# Mutating a nanobody against a Flavobacteriaceae lipocalin family protein

The target is a lipocalin family protein from Flavobacteriaceae, possibly one domain of it: MRKTFTYFFALFFLFISCSTDSETPEENPEDTVSLIGTWYFILYLDDEGEEPATECDGKDYLTFKEDGSFDYGYHYIVGQECENTGGNQTGAWSYITDKVIELDYGNNDTYEVPFSIEDNVLTLTLDEGEGEYQEKYEKEE

The starting nanobody, numbered sequentially like the target: QVQLVESGGGLVQAGGSLRLSCAASGFLPGIRKMAWYRQAPGKEREWVAAIRVDTGRKKYADSVKGRFTISRDNAKNTVYLQMNSLKPEDTAVYYCYVSTLRPYWGQGTQVTVSA

Folding the sequences together gives this model.
Amino acid sequence: MRKTFTYFFALFFLFISCSTDSETPEENPEDTVSLIGTWYFILYLDDEGEEPATECDGKDYLTFKEDGSFDYGYHYIVGQECENTGGNQTGAWSYITDKVIELDYGNNDTYEVPFSIEDNVLTLTLDEGEGEYQEKYEKEE
Amino acid sequence: QVQLVESGGGLVQAGGSLRLSCAASGFLPGIRKMAWYRQAPGKEREWVAAIRVDTGRKKYADSVKGRFTISRDNAKNTVYLQMNSLKPEDTAVYYCYVSTLRPYWGQGTQVTVSA
Repeated sequence: MRKTFTYFFALFFLFISCSTDSETPEENPEDTVSLIGTWYFILYLDDEGEEPATECDGKDYLTFKEDGSFDYGYHYIVGQECENTGGNQTGAWSYITDKVIELDYGNNDTYEVPFSIEDNVLTLTLDEGEGEYQEKYEKEE
Repeated sequence: QVQLVESGGGLVQAGGSLRLSCAASGFLPGIRKMAWYRQAPGKEREWVAAIRVDTGRKKYADSVKGRFTISRDNAKNTVYLQMNSLKPEDTAVYYCYVSTLRPYWGQGTQVTVSA
């Protein structure tokens, strides 16, 4: 009895994954926010909840460029001062899929990062063995 | 470029204590979290504890809560794991982990807890 109903799921799930991704309106520039541009850190999220950016790490940024480079800068408290650690840095990026980017920090050290964009918020999904956590960034405007 | 070096492992009797250290050289900007993981022989690596860099928020696996304490040096280059009331099931290689937009792992330090 229950095994027969499984076949209905198989039929439906197959077609949903194929057609939506290949021709979605989300690739329309007028209806989607581009990854290209500058994004500021706003939120850390894991299975125990949310941690908003502090005054210091809220200055952290990612800038994705059309030429496949990205610039980034990070800040954290050293003593009592917010320091830009290492100054501005440049790496390379590319799409692996429309939902996954590859970041290259140099020396062929690459990392694949699932991402999504909704309402000017970039979400990066990171895995550290305890489960996934997310970092959210807001586009500069 | 980034090197994470763990130390402080060793052999200890059950009920004893050890303090692990992880020193980072060539720290990359953008560290969000530092953590400890462990892997027993024939088992998958498991998360033990983490500390959020800017907020100091600490998290622990249920199996170590109340016995282990993660902390970070004020200079922010070193993370520690104080392990108290050790049990034989805590026997593992302990790895330091640093989270940026990419992971960095240390080489591991052996902790062996004898009955």

Every structure and outcome here comes from computation, and none from experimental measurement.

## Round 1: glutamate in place of Gly30, histidine in place of Arg57

This pair ranks far lower than the starting design, which remains the reference. The binder's Gly30, in CDR1, only grazes target Tyr74 and Thr85, while Arg57, in CDR2, forms a salt bridge with target Glu51. The variant cannot be placed reliably. Adding an acid and removing a positive charge may both suit this acidic target poorly.

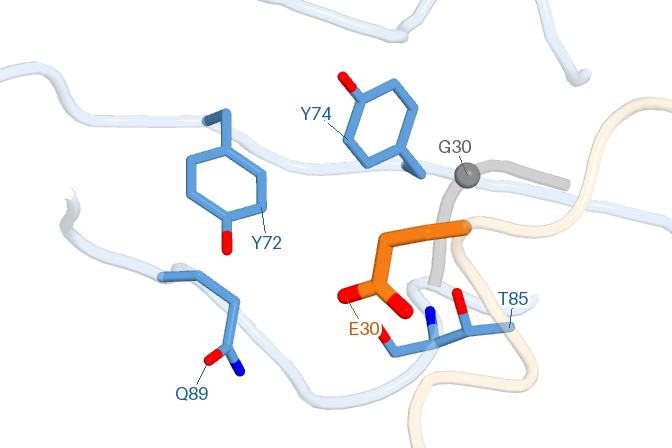
Glutamate (orange) in place of Gly30 (gray), laid onto the earlier pose, with target Tyr72, Tyr74, Thr85 and Gln89 (blue). Throughout, dashed lines are the polar contacts of just the one model drawn; the description keeps to bonds found in a majority of the models.

## Round 2: asparagine in place of Arg32, glycine in place of Arg102

The mutations are predicted to be deleterious and are dropped. In the reference, Arg32 of CDR1 pairs with target Asp60 and Glu135, hydrogen bonds to Tyr137 and rests against Phe41 and Tyr74. Arg102 of CDR3 pairs with target Asp109 and lies against Tyr105 and Tyr111. No dependable pose emerges, but neither replacement offers arginine's combination of charge and reach.

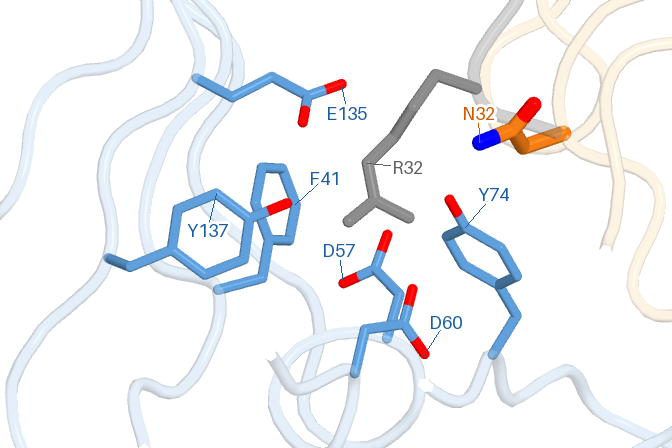
Asparagine in place of Arg32, with target Phe41, Asp60, Tyr74, Glu135 and Tyr137.

## Round 3: serine in place of Gly30

Serine is predicted to be neutral, so the reference keeps glycine. The new residue touches target His75 and hydrogen bonds to its backbone. However, the pose shifts, and the losses include the bond from binder Lys33 to target Tyr44 and the salt bridge from binder Arg52 to target Asp57. Gains and losses appear to cancel.

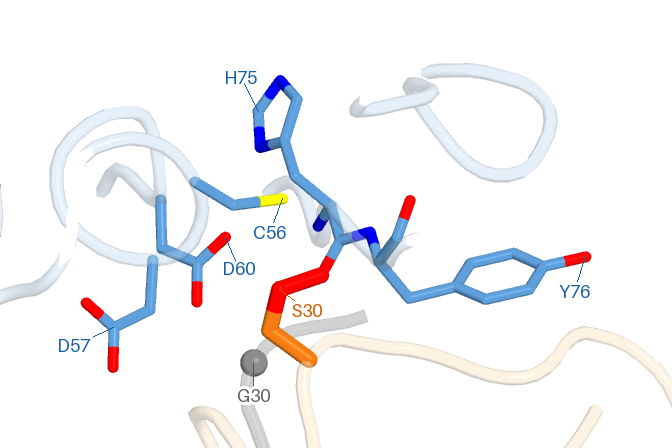
Serine in place of Gly30, with the old binder laid onto the new pose, near target Asp57, His75 and Tyr76.

## Round 4: isoleucine in place of Lys33, tyrosine in place of Lys59

These mutations are expected to hurt badly, and both lysines stay. Lys33 in CDR1 hydrogen bonds to target Tyr44 and pairs with Glu128. Lys59 in CDR2 pairs with target Asp46 and leans on Glu48. The variant has no trustworthy pose, plausibly because its uncharged side chains give up two salt bridges at once.

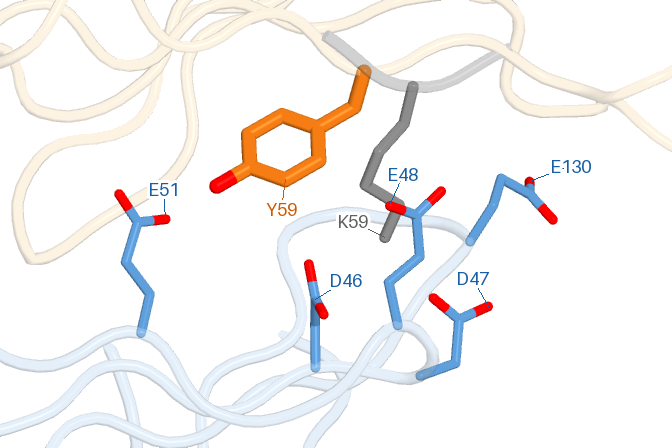
Tyrosine in place of Lys59, with target Asp46, Asp47 and Glu48.

## Round 5: valine in place of Lys33, isoleucine in place of Asp54

The variant ranks far lower and is set aside. The binder's Asp54, in CDR2, touches target Tyr76 and sits close to the like charge of target Asp57. Isoleucine would remove that repulsion, but valine forfeits the Lys33 salt bridge to target Glu128. No reliable pose results, and the two effects cannot be separated.

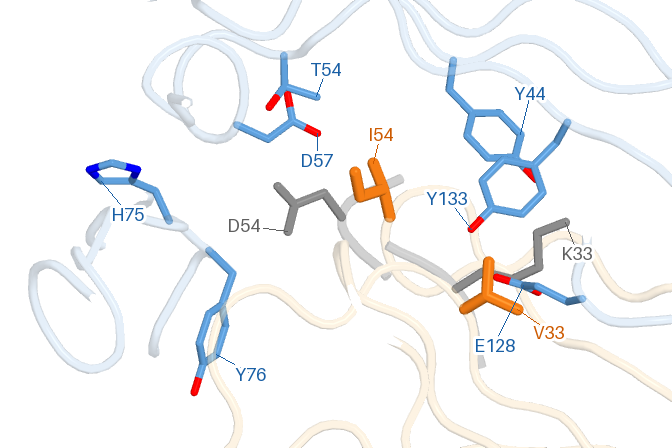
Isoleucine in place of Asp54 and valine in place of Lys33, with target Tyr44, Asp57, Tyr76 and Glu128.

## Round 6: lysine in place of Pro103

The modelled interaction gets much stronger, and this design becomes the reference. Pro103 in CDR3 rests against target Tyr111. Lysine keeps that contact and adds a hydrogen bond to it through its own backbone. Proline restricts the main chain and lacks an amide hydrogen, so the benefit may owe more to the freed backbone than to the charge.

Elsewhere, binder Leu28 gains a backbone hydrogen bond with target Gly86, and binder Ile31 meets target Tyr76, although binder Leu101 leaves target Tyr74 and Tyr105.

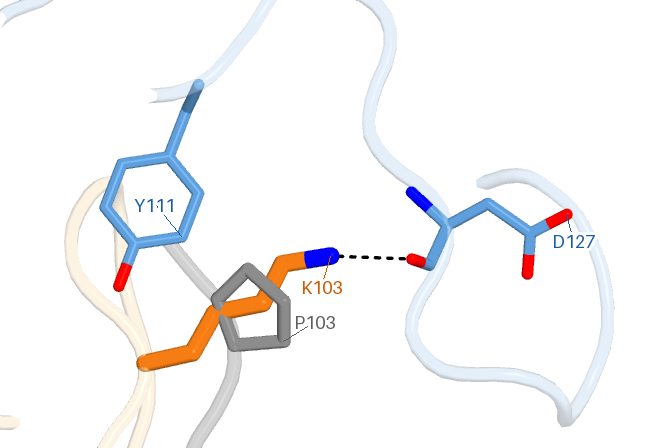
Lysine in place of Pro103, with target Tyr111 and Asp127.

## Round 7: glycine in place of Ser99, asparagine in place of Arg102

This CDR3 pair is computed to be strongly unfavorable and is not kept. Glycine loses the hydrogen bond that Ser99 now makes to target Glu128. Asparagine still touches target Tyr105 but lacks arginine's contact with Tyr111 and salt bridge to Asp109. The arginine looks like the larger loss, though this round does not isolate it.

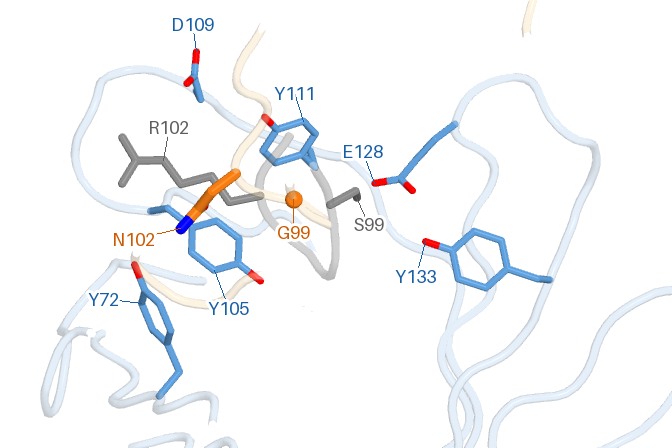
Asparagine in place of Arg102 and glycine in place of Ser99, with target Tyr105, Asp109, Tyr111 and Glu128.

## Round 8: glycine in place of Lys59

On its own, this mutation ranks far lower, so lysine stays. In the reference, Lys59 bridges both Asp46 and Asp47 of the target and lies against Glu48. With glycine, the binder finds no convincing placement. This single change suggests that the lysine is an important anchor on the acidic loop.

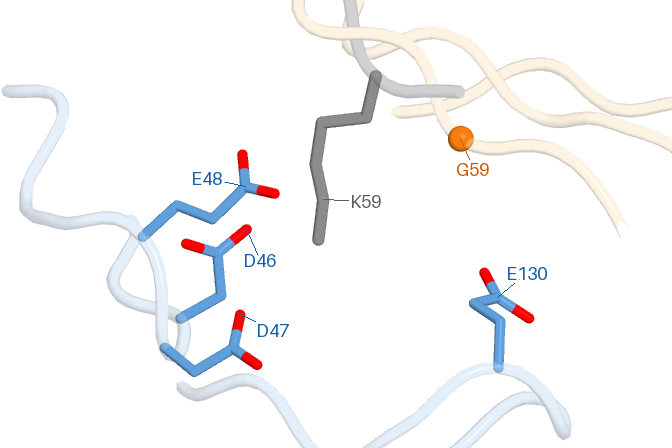
Glycine in place of Lys59, with target Asp46, Asp47, Glu48 and Glu130.

## Round 9: asparagine in place of Arg52, glycine in place of Asp54

With these CDR2 mutations the modelled interaction gets much weaker, and the reference stands. Arg52 forms salt bridges with target Glu51 and Asp57, whereas asparagine only touches and hydrogen bonds to Glu51. Glycine surrenders the hydrogen bonds from Asp54 to target Thr54 and the backbone of target Asp57 and Ile77. Binder Lys33 also trades target Glu128 for Asp46, suggesting a disturbance beyond CDR2.

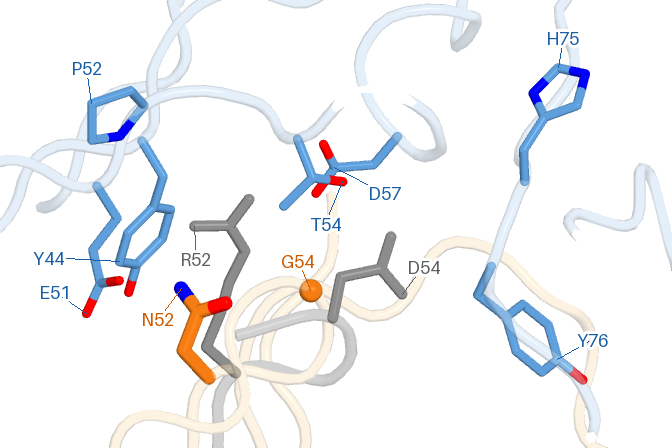
Glycine in place of Asp54 and asparagine in place of Arg52, with target Glu51, Thr54 and Asp57.

## Round 10: lysine in place of Arg57, arginine in place of Lys103

The exchange is predicted to be strongly deleterious and is discarded. Arg57 pairs with target Asp46 and Glu48, and lysine keeps both bridges while adding one to Glu51. Arg103 retains lysine's contacts with target Tyr111. Binder Arg52 does lose its bridge to target Asp57, but the contacts do not readily explain so large a drop. Preserving charge is no guarantee of preserving rank.

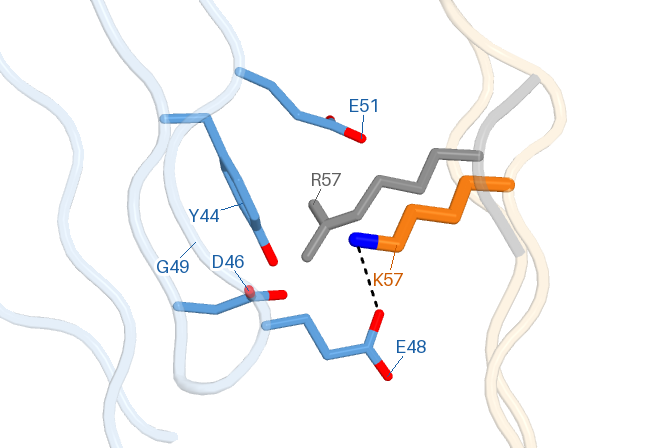
Lysine in place of Arg57, with target Asp46, Glu48 and Glu51.

## Round 11: asparagine in place of Asp54, histidine in place of Thr100

Together these are predicted to be beneficial, and both enter the reference. Thr100 in CDR3 simply rests on target Tyr74, while histidine adds hydrogen bonds to Tyr74 and Glu135. Asn54 gives up aspartate's hydrogen bonds but stays against target Asp57, now without a like charge. The polar histidine ring plausibly suits its aromatic and acidic neighbors, though either mutation could contribute.

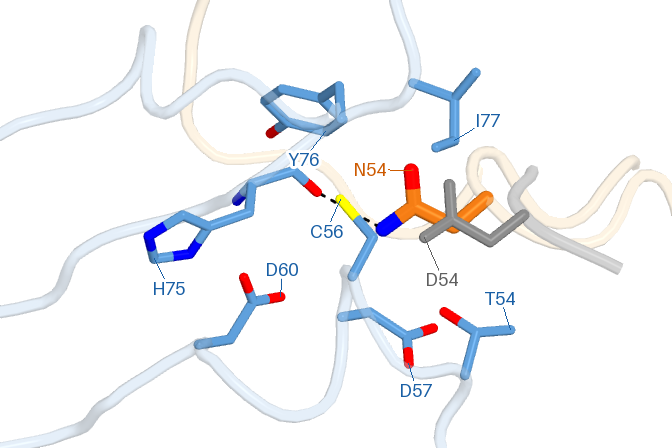
Asparagine in place of Asp54, with target Thr54, Asp57, Tyr76 and Ile77.

## Round 12: arginine in place of Lys33

The ranking is essentially unchanged, and lysine is retained. Both side chains form salt bridges with target Glu128 and Glu130. An extra hydrogen bond from binder Tyr97 to target Glu128 brings no evident benefit. Positive charge seems to matter more here than the group that carries it.

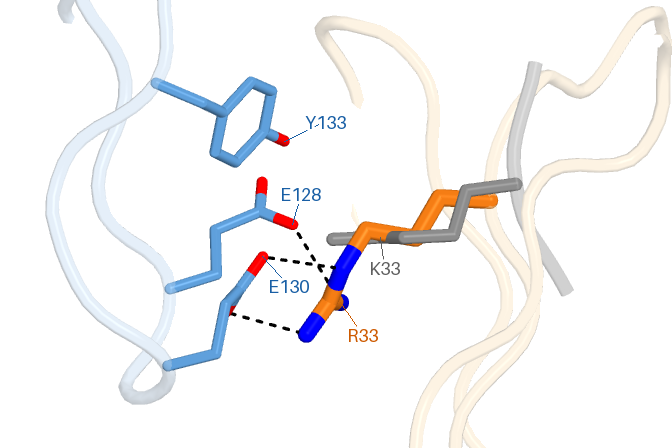
Arginine in place of Lys33, with target Glu128, Glu130 and Tyr133.

## Round 13: valine in place of Ile31, glycine in place of Ser99

This design ranks higher and takes over as the reference. Valine in CDR1 keeps isoleucine's backbone hydrogen bond to target Tyr76. Ser99 by now only brushes target Glu128, so glycine, which makes no lasting contact, has less to lose than in round 7.

The benefit may be indirect. Binder Tyr37, in the framework, gains a hydrogen bond to target Glu130, and binder Lys103 regains its backbone bond to target Tyr111. Binder Leu101 meets target Leu126 while leaving Tyr105, Tyr111 and Leu124.

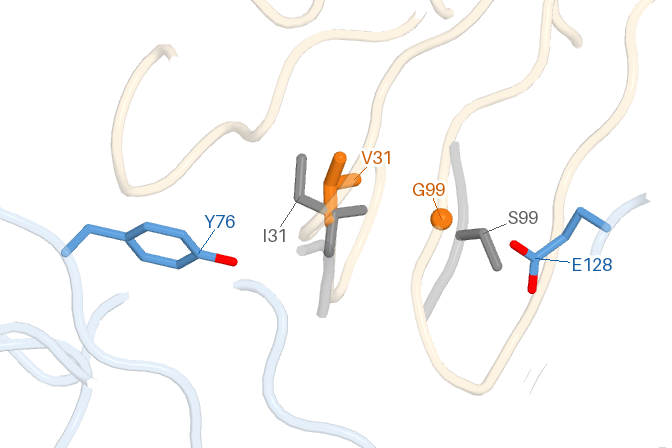
Valine in place of Ile31 and glycine in place of Ser99, with target Tyr76 and Glu128.

## Round 14: threonine in place of His100, histidine in place of Lys103

The combination is computed to be unfavorable, leaving the reference unchanged. Threonine makes only glancing contacts where His100 hydrogen bonds to target Tyr74 and Glu135. His103 still touches target Tyr111 and Glu128, but without lysine's backbone bond to the first or salt bridge to the second. Both positions lose polar partners, so both may share the cost.

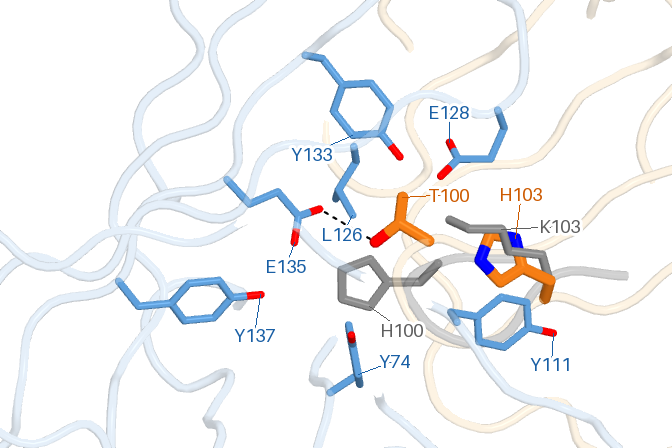
Threonine in place of His100 and histidine in place of Lys103, with target Tyr74, Tyr111, Glu128 and Glu135.

## Round 15: proline in place of Gly30, glutamate in place of Leu101

The modelled interaction becomes far weaker, and neither mutation is kept. Proline settles against target Tyr76, Thr85 and Gly86, whereas glycine makes little contact. Leu101 in CDR3 nestles among target Tyr72, Leu103 and Leu126, but glutamate lies against Tyr74 and Tyr105 instead. A carboxylate is costly to bury, which probably makes it a poor match for leucine's hydrophobic site.

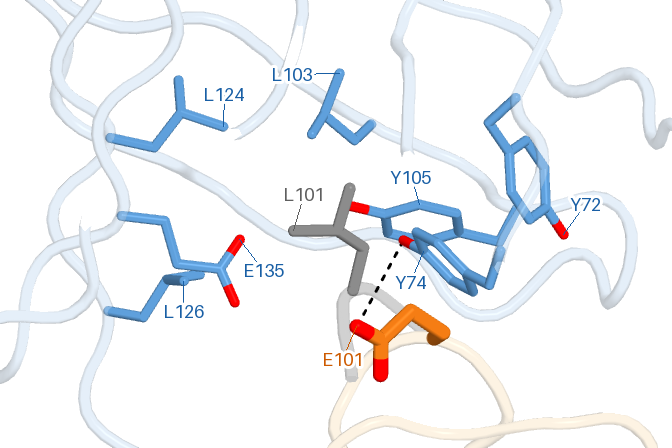
Glutamate in place of Leu101, with target Tyr72, Tyr74, Leu103, Tyr105 and Leu126.

## Round 16: glutamate in place of Asn54

This mutation is expected neither to help nor to hurt, and asparagine stays. Glutamate remains against target Asp57 but loses asparagine's hydrogen bond to it. Since a negative charge returns at no clear cost, relief of repulsion becomes a less likely explanation for round 11.

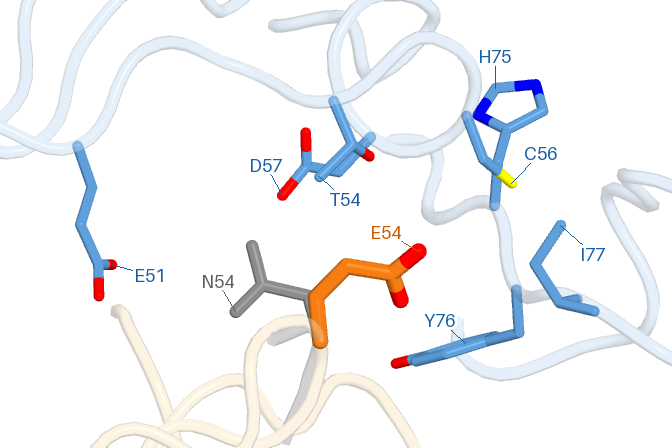
Glutamate in place of Asn54, with target Thr54, Asp57 and Tyr76.

## Round 17: proline in place of Gly30, asparagine in place of Tyr97

The pair ranks lower and is not carried forward. Proline presses against target Tyr74 and Gln89, which glycine scarcely reaches. In CDR3, asparagine loses the contact between Tyr97 and target Glu128, and binder Tyr37 loses its packing there and its hydrogen bond to target Glu130. A looser hold on that loop could explain the result, although proline may also be responsible.

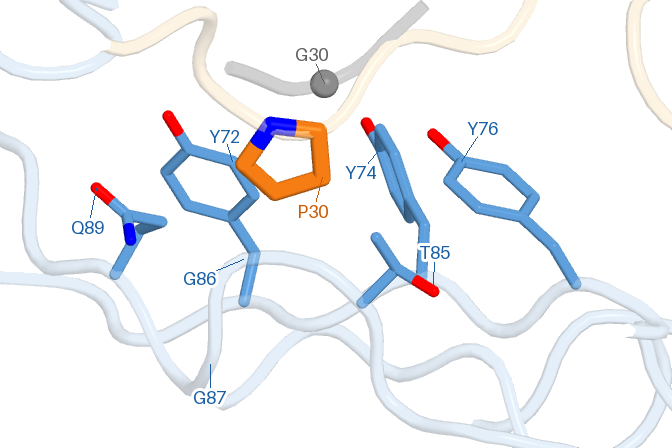
Proline in place of Gly30, with target Tyr74, Tyr76, Gly87 and Gln89.

## Round 18: phenylalanine in place of Arg52, valine in place of Arg102

These mutations are expected to hurt greatly, so both arginines remain. Phenylalanine keeps the contact with target Tyr44 but cannot form the salt bridge to Glu51. Valine touches target Tyr105 while losing Tyr111 and Asp109, and binder Lys103 loses its backbone bond to target Tyr111. Hydrophobic contact alone apparently cannot replace the charged pairs.

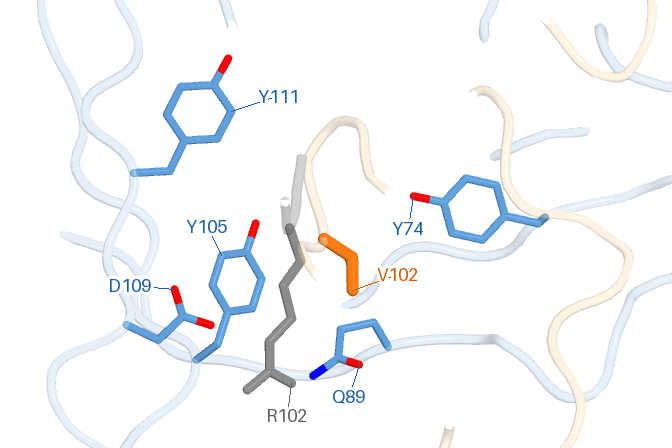
Valine in place of Arg102, with target Tyr105, Asp109 and Tyr111.

## What the predictions favor

The best design comes from round 13 and ranks far higher than the start. It carries valine in place of Ile31, asparagine in place of Asp54, glycine in place of Ser99, histidine in place of Thr100 and lysine in place of Pro103.

Its sequence is: QVQLVESGGGLVQAGGSLRLSCAASGFLPGVRKMAWYRQAPGKEREWVAAIRVNTGRKKYADSVKGRFTISRDNAKNTVYLQMNSLKPEDTAVYYCYVGHLRKYWGQGTQVTVSA

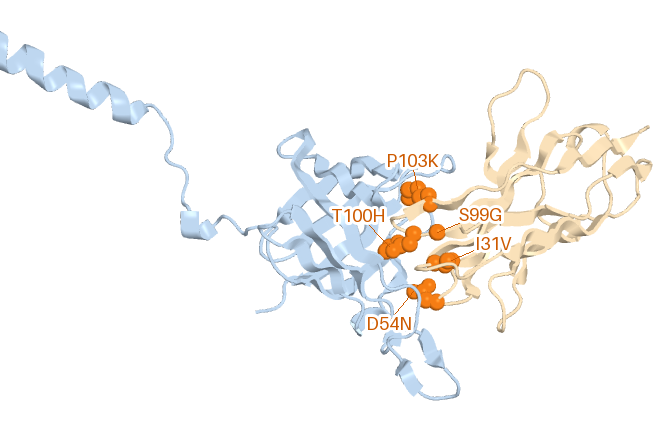
The final complex, with the target pale blue, the binder pale orange and side chains that differ from the start as orange spheres.

The predictions favor long, positive side chains facing the target's acids. In the binder's CDR1, Arg32 meets target Asp60 and Glu135, and lysine or arginine at 33 meets Glu128 and Glu130. In CDR2, Arg52, Arg57 and Lys59 cover target Glu51 and the loop from Asp46 to Glu48, with the most direct evidence for Lys59. In CDR3, Arg102 reaches target Asp109.

The rest of the favored CDR3 offers Tyr97 against target Glu128, a hydrogen-bonding histidine at 100, and a hydrophobic residue at 101. Lysine at 103, whose backbone bonds to target Tyr111, gives the one predicted gain traceable to a single mutation. Binder position 54 accepts asparagine or glutamate, and position 30 glycine or serine.

The predictions disfavor stripping the basic side chains or keeping proline at 103. On the less certain evidence of paired mutations, they also disfavor an acid at 101, glutamate or proline at 30, and swapping the arginine at 57 with the lysine at 103.